Engineer: The target is the ribonuclease P protein component from the Parcubacteria group.

Target sequence: MLPKQYRLTKDRDFKFIFRKGRNCFKGEFGIKFLKNNLDVSRFGFVVSNKIAKKANKRNLIKRRLREIIRKNLSNIEVGLDVMIMARLEIKKLNFFELKEKLERTLWQIRILN

Starting binder: EEEEEEDDDDDKQDRLMDLLEDFFGDKFDYYIEQNGSNPAGWEAFDKIMRKYFDEAVKAIKELLNQ

Predicted structure:
Amino acid sequence: MLPKQYRLTKDRDFKFIFRKGRNCFKGEFGIKFLKNNLDVSRFGFVVSNKIAKKANKRNLIKRRLREIIRKNLSNIEVGLDVMIMARLEIKKLNFFELKEKLERTLWQIRILN
Amino acid sequence: EEEEEEDDDDDKQDRLMDLLEDFFGDKFDYYIEQNGSNPAGWEAFDKIMRKYFDEAVKAIKELLNQ
């Protein structure tokens, strides 16, 4: 479980990312990110509604994504607010495939080292 | 000196964020998945989110008060 200190929890956090954040598109994910003034990075997740029509299924996908971030926290750049947007293409991936794809995406944009 | 904040709205904030993320997903689907993941689609998505963010928050807060 990703502790709350590493999550974007306020609507204003997302508003600021949409206003000021940098955009990177890498295959299965859209990534928006912005420097914060904290000693941690924080993460928010948007999951395509086409992946799953029921909210509890979408929440399961978000939990998987949070777990991947939690496992990588020690190698992630600090001081970033990051919004991760998962495209429909992730629907067919098992957990290990999802983990590899997200890790590679974050590595390519230098959020994960 | 700071005023103490009322914390009884944390559950409302969590519910607001759940619905706001669903709103993001709906707009993401429309602008990115339906139109293909390309620079024009991403620009349109960003423009719509910047333009309607406050209205979306207001509408969700009204829904949660029903």

The structures and binding effects, however believable, are computed rather than measured.

The first round changes the binder's first helix: F to Y at position 24, D to R at position 26, F to Y at position 28 and I to L at position 32. What happens?

Analyst: The variant is far inferior by the score, with no reliable placement. Binder F24 originally rests against target F14, F18 and V46, where a hydroxyl may be hard to bury. The starting design stays.

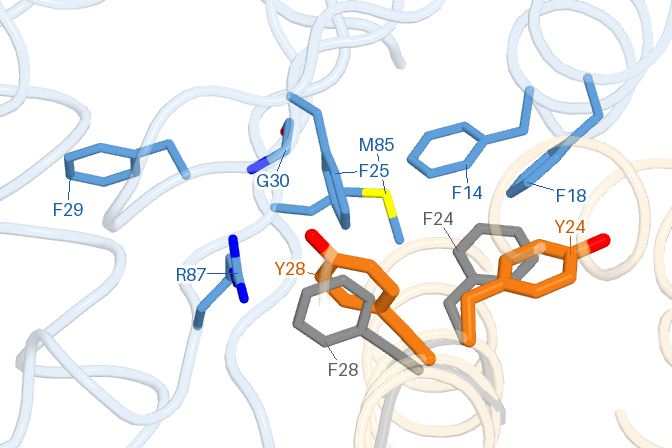
F to Y at positions 24 and 28 (old side chains gray, new orange), with target F14, F18, M85 and R87 in blue. The close-ups each come from a single predicted structure, whose polar contacts are dashed; the text follows the consensus of the predictions, so the two can differ.

Engineer: And E to D at position 21, F to Y at position 28, D to W at position 29 and E to W at position 33?

Analyst: Far inferior by the score, and its position is uncertain. Binder D29 hydrogen-bonds to target S48 and the backbone of N49 and K50, an arrangement bulky tryptophan probably cannot reproduce.

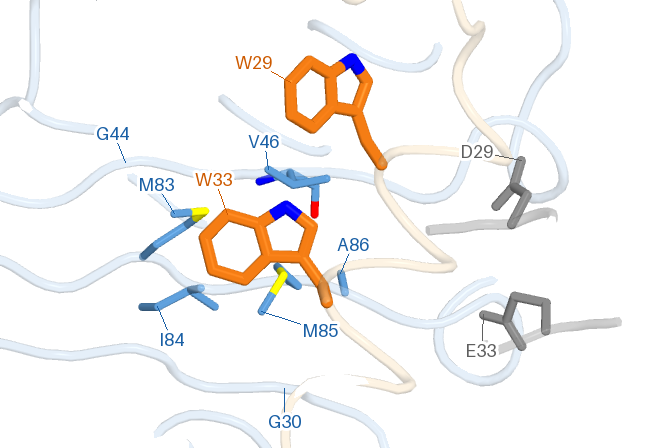
D to W at position 29 and E to W at position 33, overlaid on the earlier pose, with target V46 and M85.

Engineer: What about M to I at position 17, E to L at position 21, F to M at position 28 and W to F at position 42?

Analyst: This is superior by the score and becomes the running best. Binder I17 keeps its predecessor's contacts, while L21 trades a salt bridge with target K62 for packing against F14, perhaps covering that greasy ring better. Binder M28 meets target S48 and M85, and second-helix F42 meets F25 and R87. No mutation earns sole credit.

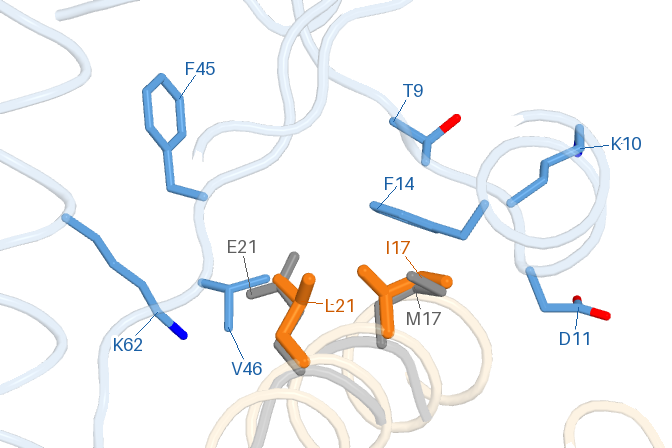
M to I at position 17 and E to L at position 21, with target D11, F14 and K62.

Engineer: Next come D to Q at position 26, I to E at position 32, P to E at position 39 and R to T at position 50.

Analyst: By the score it is superior, so all four carry forward. Binder E32 pairs with target R87 as binder E33 lets go. Binder E39 gains contact with target F25, and T50 hydrogen-bonds to the backbone of target F18. These gains may outweigh the hydrogen bond to target N49 lost at position 26.

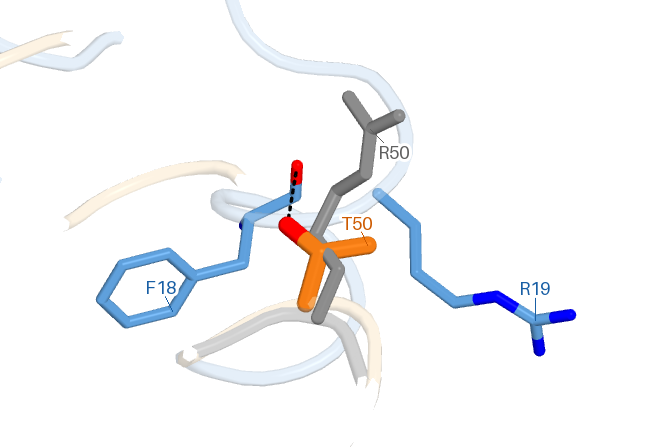
R to T at position 50, with target F18 and R19.

Engineer: How about E to D at position 32, E to M at position 33, E to Y at position 39 and F to L at position 45?

Analyst: That is far inferior by the score, without a dependable pose. Shorter aspartate may struggle to reach target R87, and second-helix leucine may underfill the space by target F18 and M85.

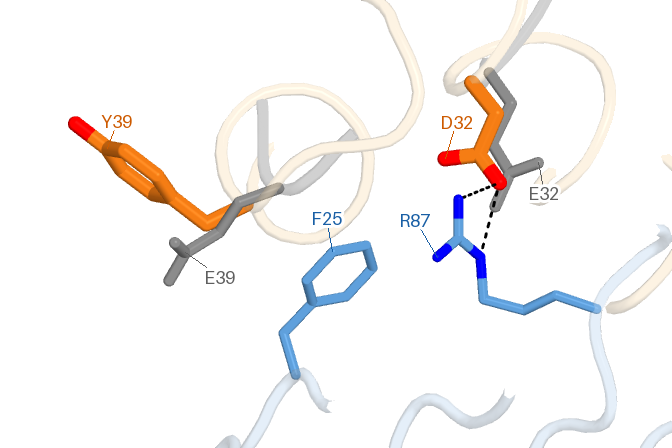
E to D at position 32 and E to Y at position 39, with target F25 and R87.

Engineer: And F to M at position 24, Q to K at position 34, D to V at position 46 and K to R at position 61?

Analyst: Superior by the score, this becomes the running best. Flexible binder M24 still fits against target F14, F18 and V46. On the second helix, R61 gains a salt bridge to target D11, which may help, while binder V46 gives up polar bonds to target N23 and K32 and simply leans on K32. Binder K34 makes no lasting contact.

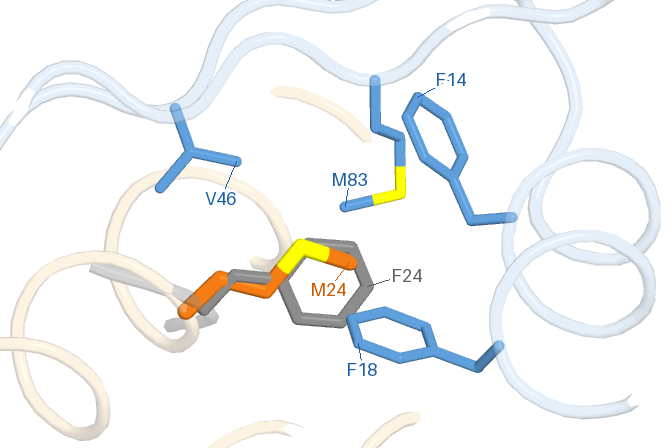
F to M at position 24, with target F14, F18, V46 and M83.

Engineer: What follows from Q to E at position 13, L to G at position 21, E to D at position 43 and D to L at position 54?

Analyst: The result is inferior by the score. Binder E13 replaces a hydrogen bond to target D11 with likely repulsion. Glycine loses the packing on target F14, aspartate the hydrogen bond to N23, and leucine the salt bridge to K15. The running best stands.

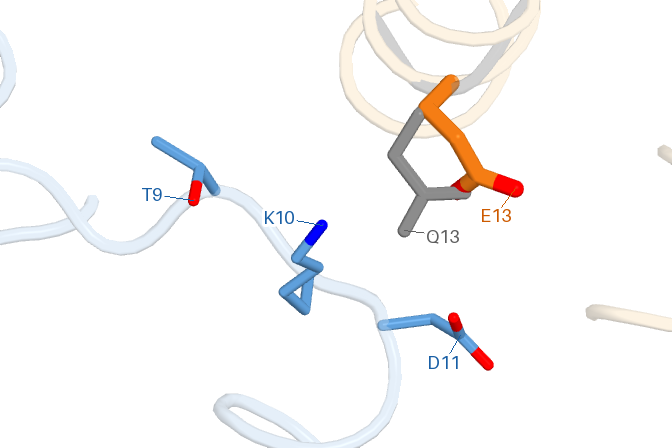
Q to E at position 13, with target T9, K10 and D11.

Engineer: Now L to K at position 21, M to T at position 24, G to P at position 25 and E to H at position 33?

Analyst: Far inferior by the score, with no trustworthy placement. Two nonpolar residues facing target F14 turn polar, and proline probably disrupts the first helix.

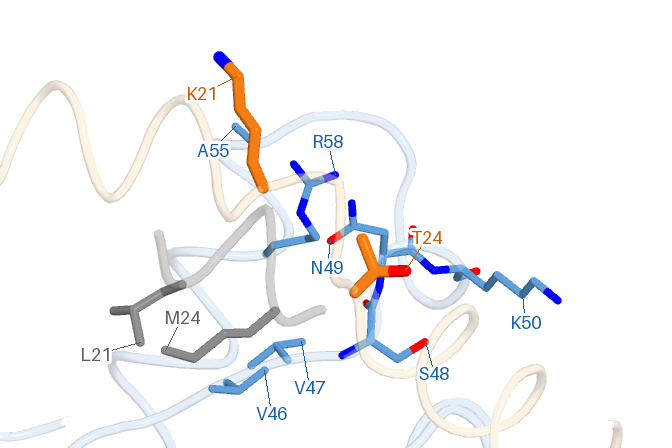
L to K at position 21 and M to T at position 24, overlaid on the earlier pose, with target V46, N49 and R58.

Engineer: Consider D to N at position 22, E to M at position 32, E to Q at position 39 and V to I at position 57.

Analyst: By the score, that is inferior. The salt bridges to target R58 and R87 disappear, and contact from position 39 to target F25 fades, while isoleucine still touches target D11. Losing three acids plausibly hurts against so basic a surface.

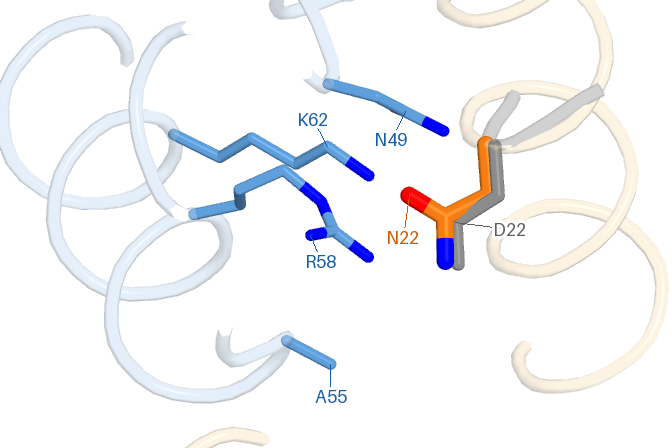
D to N at position 22, with target N49, R58 and K62.

Engineer: Then Q to K at position 13, D to L at position 29, S to E at position 37 and E to F at position 43?

Analyst: It is far inferior by the score and cannot be placed confidently. All four original side chains form hydrogen bonds, including binder loop residue S37 with target R87. Leucine cannot replace aspartate's bonds around target S48, one possible cause.

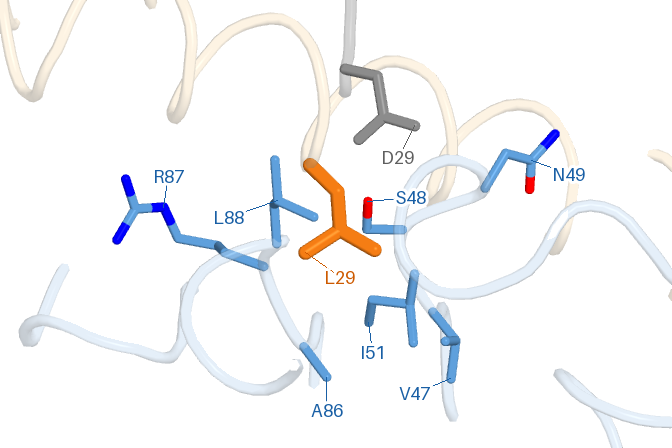
D to L at position 29, overlaid on the earlier pose, with target S48 and N49.

Engineer: What of Q to R at position 13, L to V at position 21, G to Y at position 25 and E to A at position 32?

Analyst: The score rates it far inferior, and the pose is unresolved. Binder G25 lies near target V46 through N49, possibly leaving little room for tyrosine. Alanine also cannot pair with target R87.

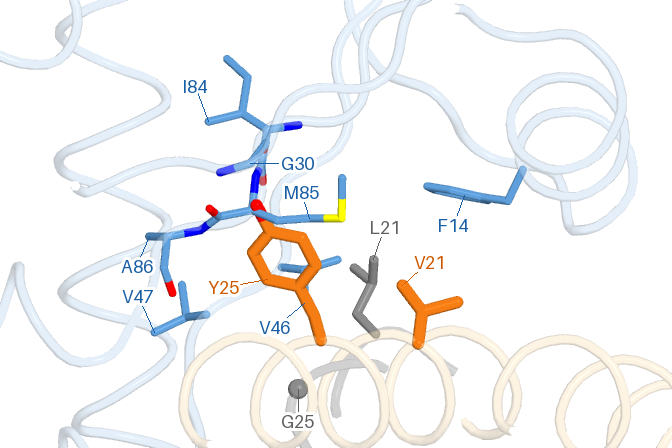
L to V at position 21 and G to Y at position 25, overlaid on the earlier pose, with target F14, V46 and V47.

Engineer: And G to S at position 25, S to H at position 37, V to W at position 46 and F to M at position 53?

Analyst: This one is far inferior by the score. Serine gains a hydrogen bond to the backbone of target V47, and tryptophan adds packing on F18 and M85. But histidine loses the bond to target R87, and second-helix M53 no longer reaches target D11. The contacts hardly explain so large a drop.

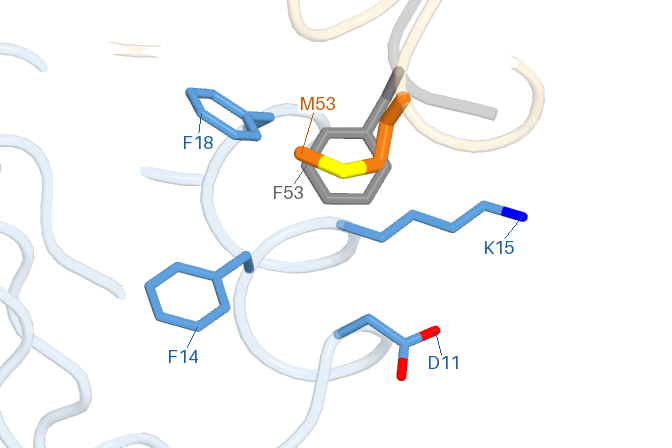
F to M at position 53, with target D11, F14, K15 and F18.

Engineer: How do D to N at position 29, E to M at position 39, E to D at position 43 and M to L at position 49 fare?

Analyst: Together they are far inferior by the score. Binder N29 bonds to target S48 and N49 but loses the backbone bonds, suggesting that aspartate's carboxylate matters. The hydrogen bond to target N23 also goes, while positions 39 and 49 keep their packing.

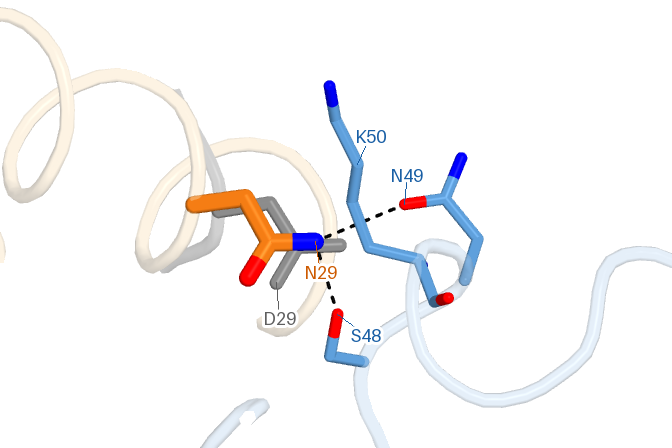
D to N at position 29, with target S48, N49 and K50.

Engineer: Take D to E at position 10, F to T at position 42, E to I at position 43 and F to V at position 45.

Analyst: Far inferior by the score. Binder T42 loses target G30, and V45 loses target M85 and only grazes F18. A new salt bridge from binder E10 to target K4 apparently cannot offset the set's losses.

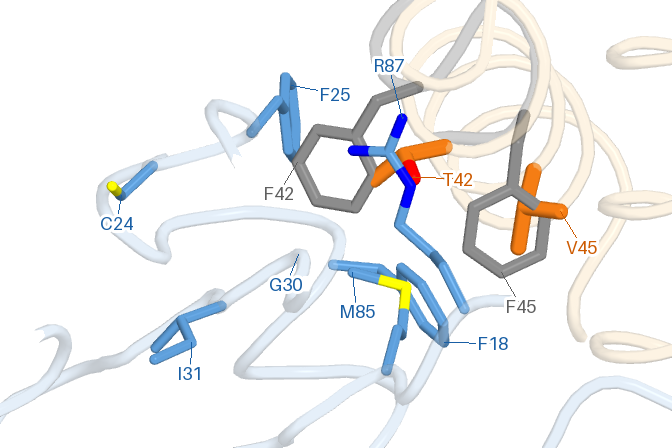
F to T at position 42 and F to V at position 45, with target F18, F25, G30 and M85.

Engineer: What about I to E at position 17, M to V at position 24, T to M at position 50 and F to Y at position 53?

Analyst: By the score it is far inferior, with no credible pose. Glutamate would put negative charge beside target D11, and the changes at 24 and 53 may disturb packing around target F14 and F18.

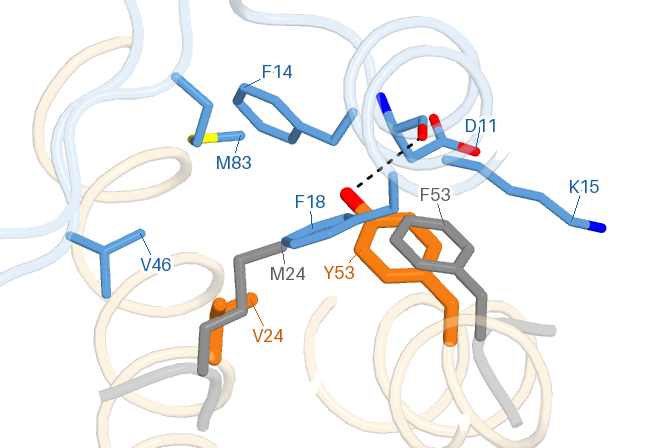
M to V at position 24 and F to Y at position 53, with target F14, F18 and V46.

Engineer: And I to R at position 17, E to Y at position 39, E to K at position 43 and F to I at position 45?

Analyst: The variant is far inferior by the score, its placement doubtful. Arginine and lysine add positive charge facing an already basic target, and the ring against target F18 and M85 is gone. Either could contribute.

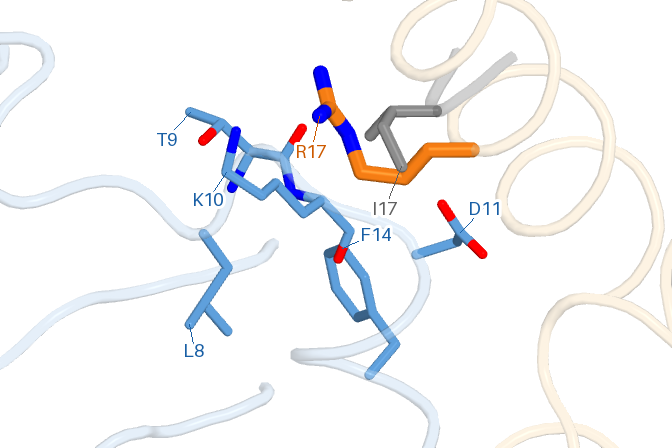
I to R at position 17, overlaid on the earlier pose, with target K10, D11 and F14.

Engineer: How about Q to S at position 13, L to F at position 20, E to T at position 33 and E to D at position 39?

Analyst: That is far inferior by the score. Serine loses the hydrogen bond to target D11. Binder F20 contacts target F14 instead of D11, and binder M24 loses F14, possibly crowded out. Threonine keeps only a hydrogen bond to target K50 in place of a salt bridge, while aspartate still touches target F25.

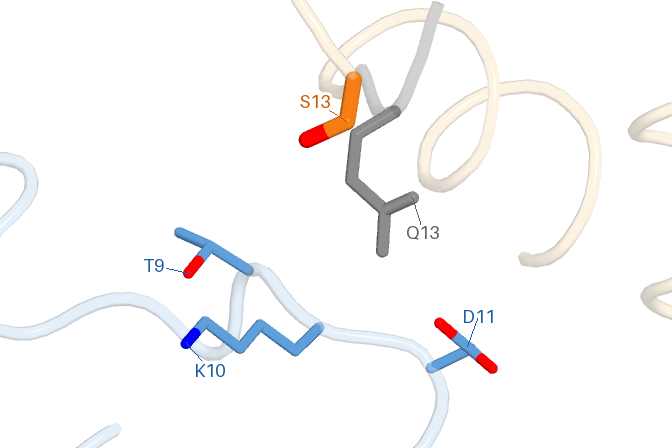
Q to S at position 13, with target T9, K10 and D11.

Engineer: Which design is best overall?

Analyst: The one carrying the mutations from rounds three, four and six. It is far superior to the start by the score, with a confidently predicted interface.

Final binder: EEEEEEDDDDDKQDRLIDLLLDFMGQKMDYYEEKNGSNEAGFEAFVKIMTKYFDEAVKAIRELLNQ

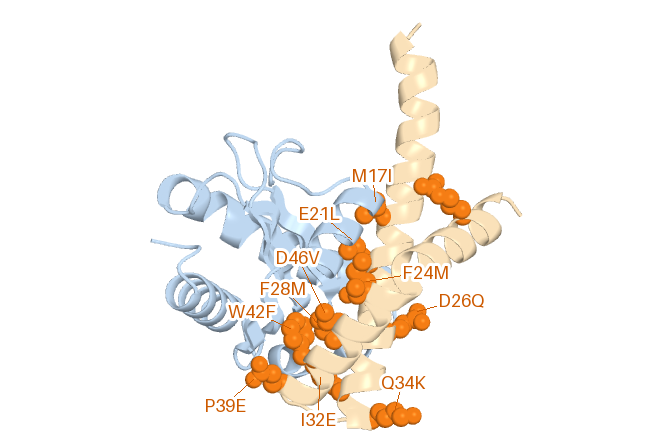
The final complex, target pale blue and binder pale orange, with side chains that differ from the start as orange spheres.

Engineer: What does this target want from a binder?

Analyst: Mutations came in groups, so individual preferences are inferences. The predictions favor nonpolar cover for target F14, F18, F25, V46 and M85, supplied by binder I17, L21, M24, F42, F45, M49 and F53. Around that, they favor binder D29 against the target's S48 to K50 stretch, and acids at binder positions 22, 32, 33 and 54 facing target R58, R87, K50 and K15. Target D11 suits hydrogen-bond donors such as binder Q13 and R61.

They argue against adding acids near target D11, putting charges in the nonpolar core, shrinking the rings at binder positions 45 and 53, and replacing binder G25 or D29.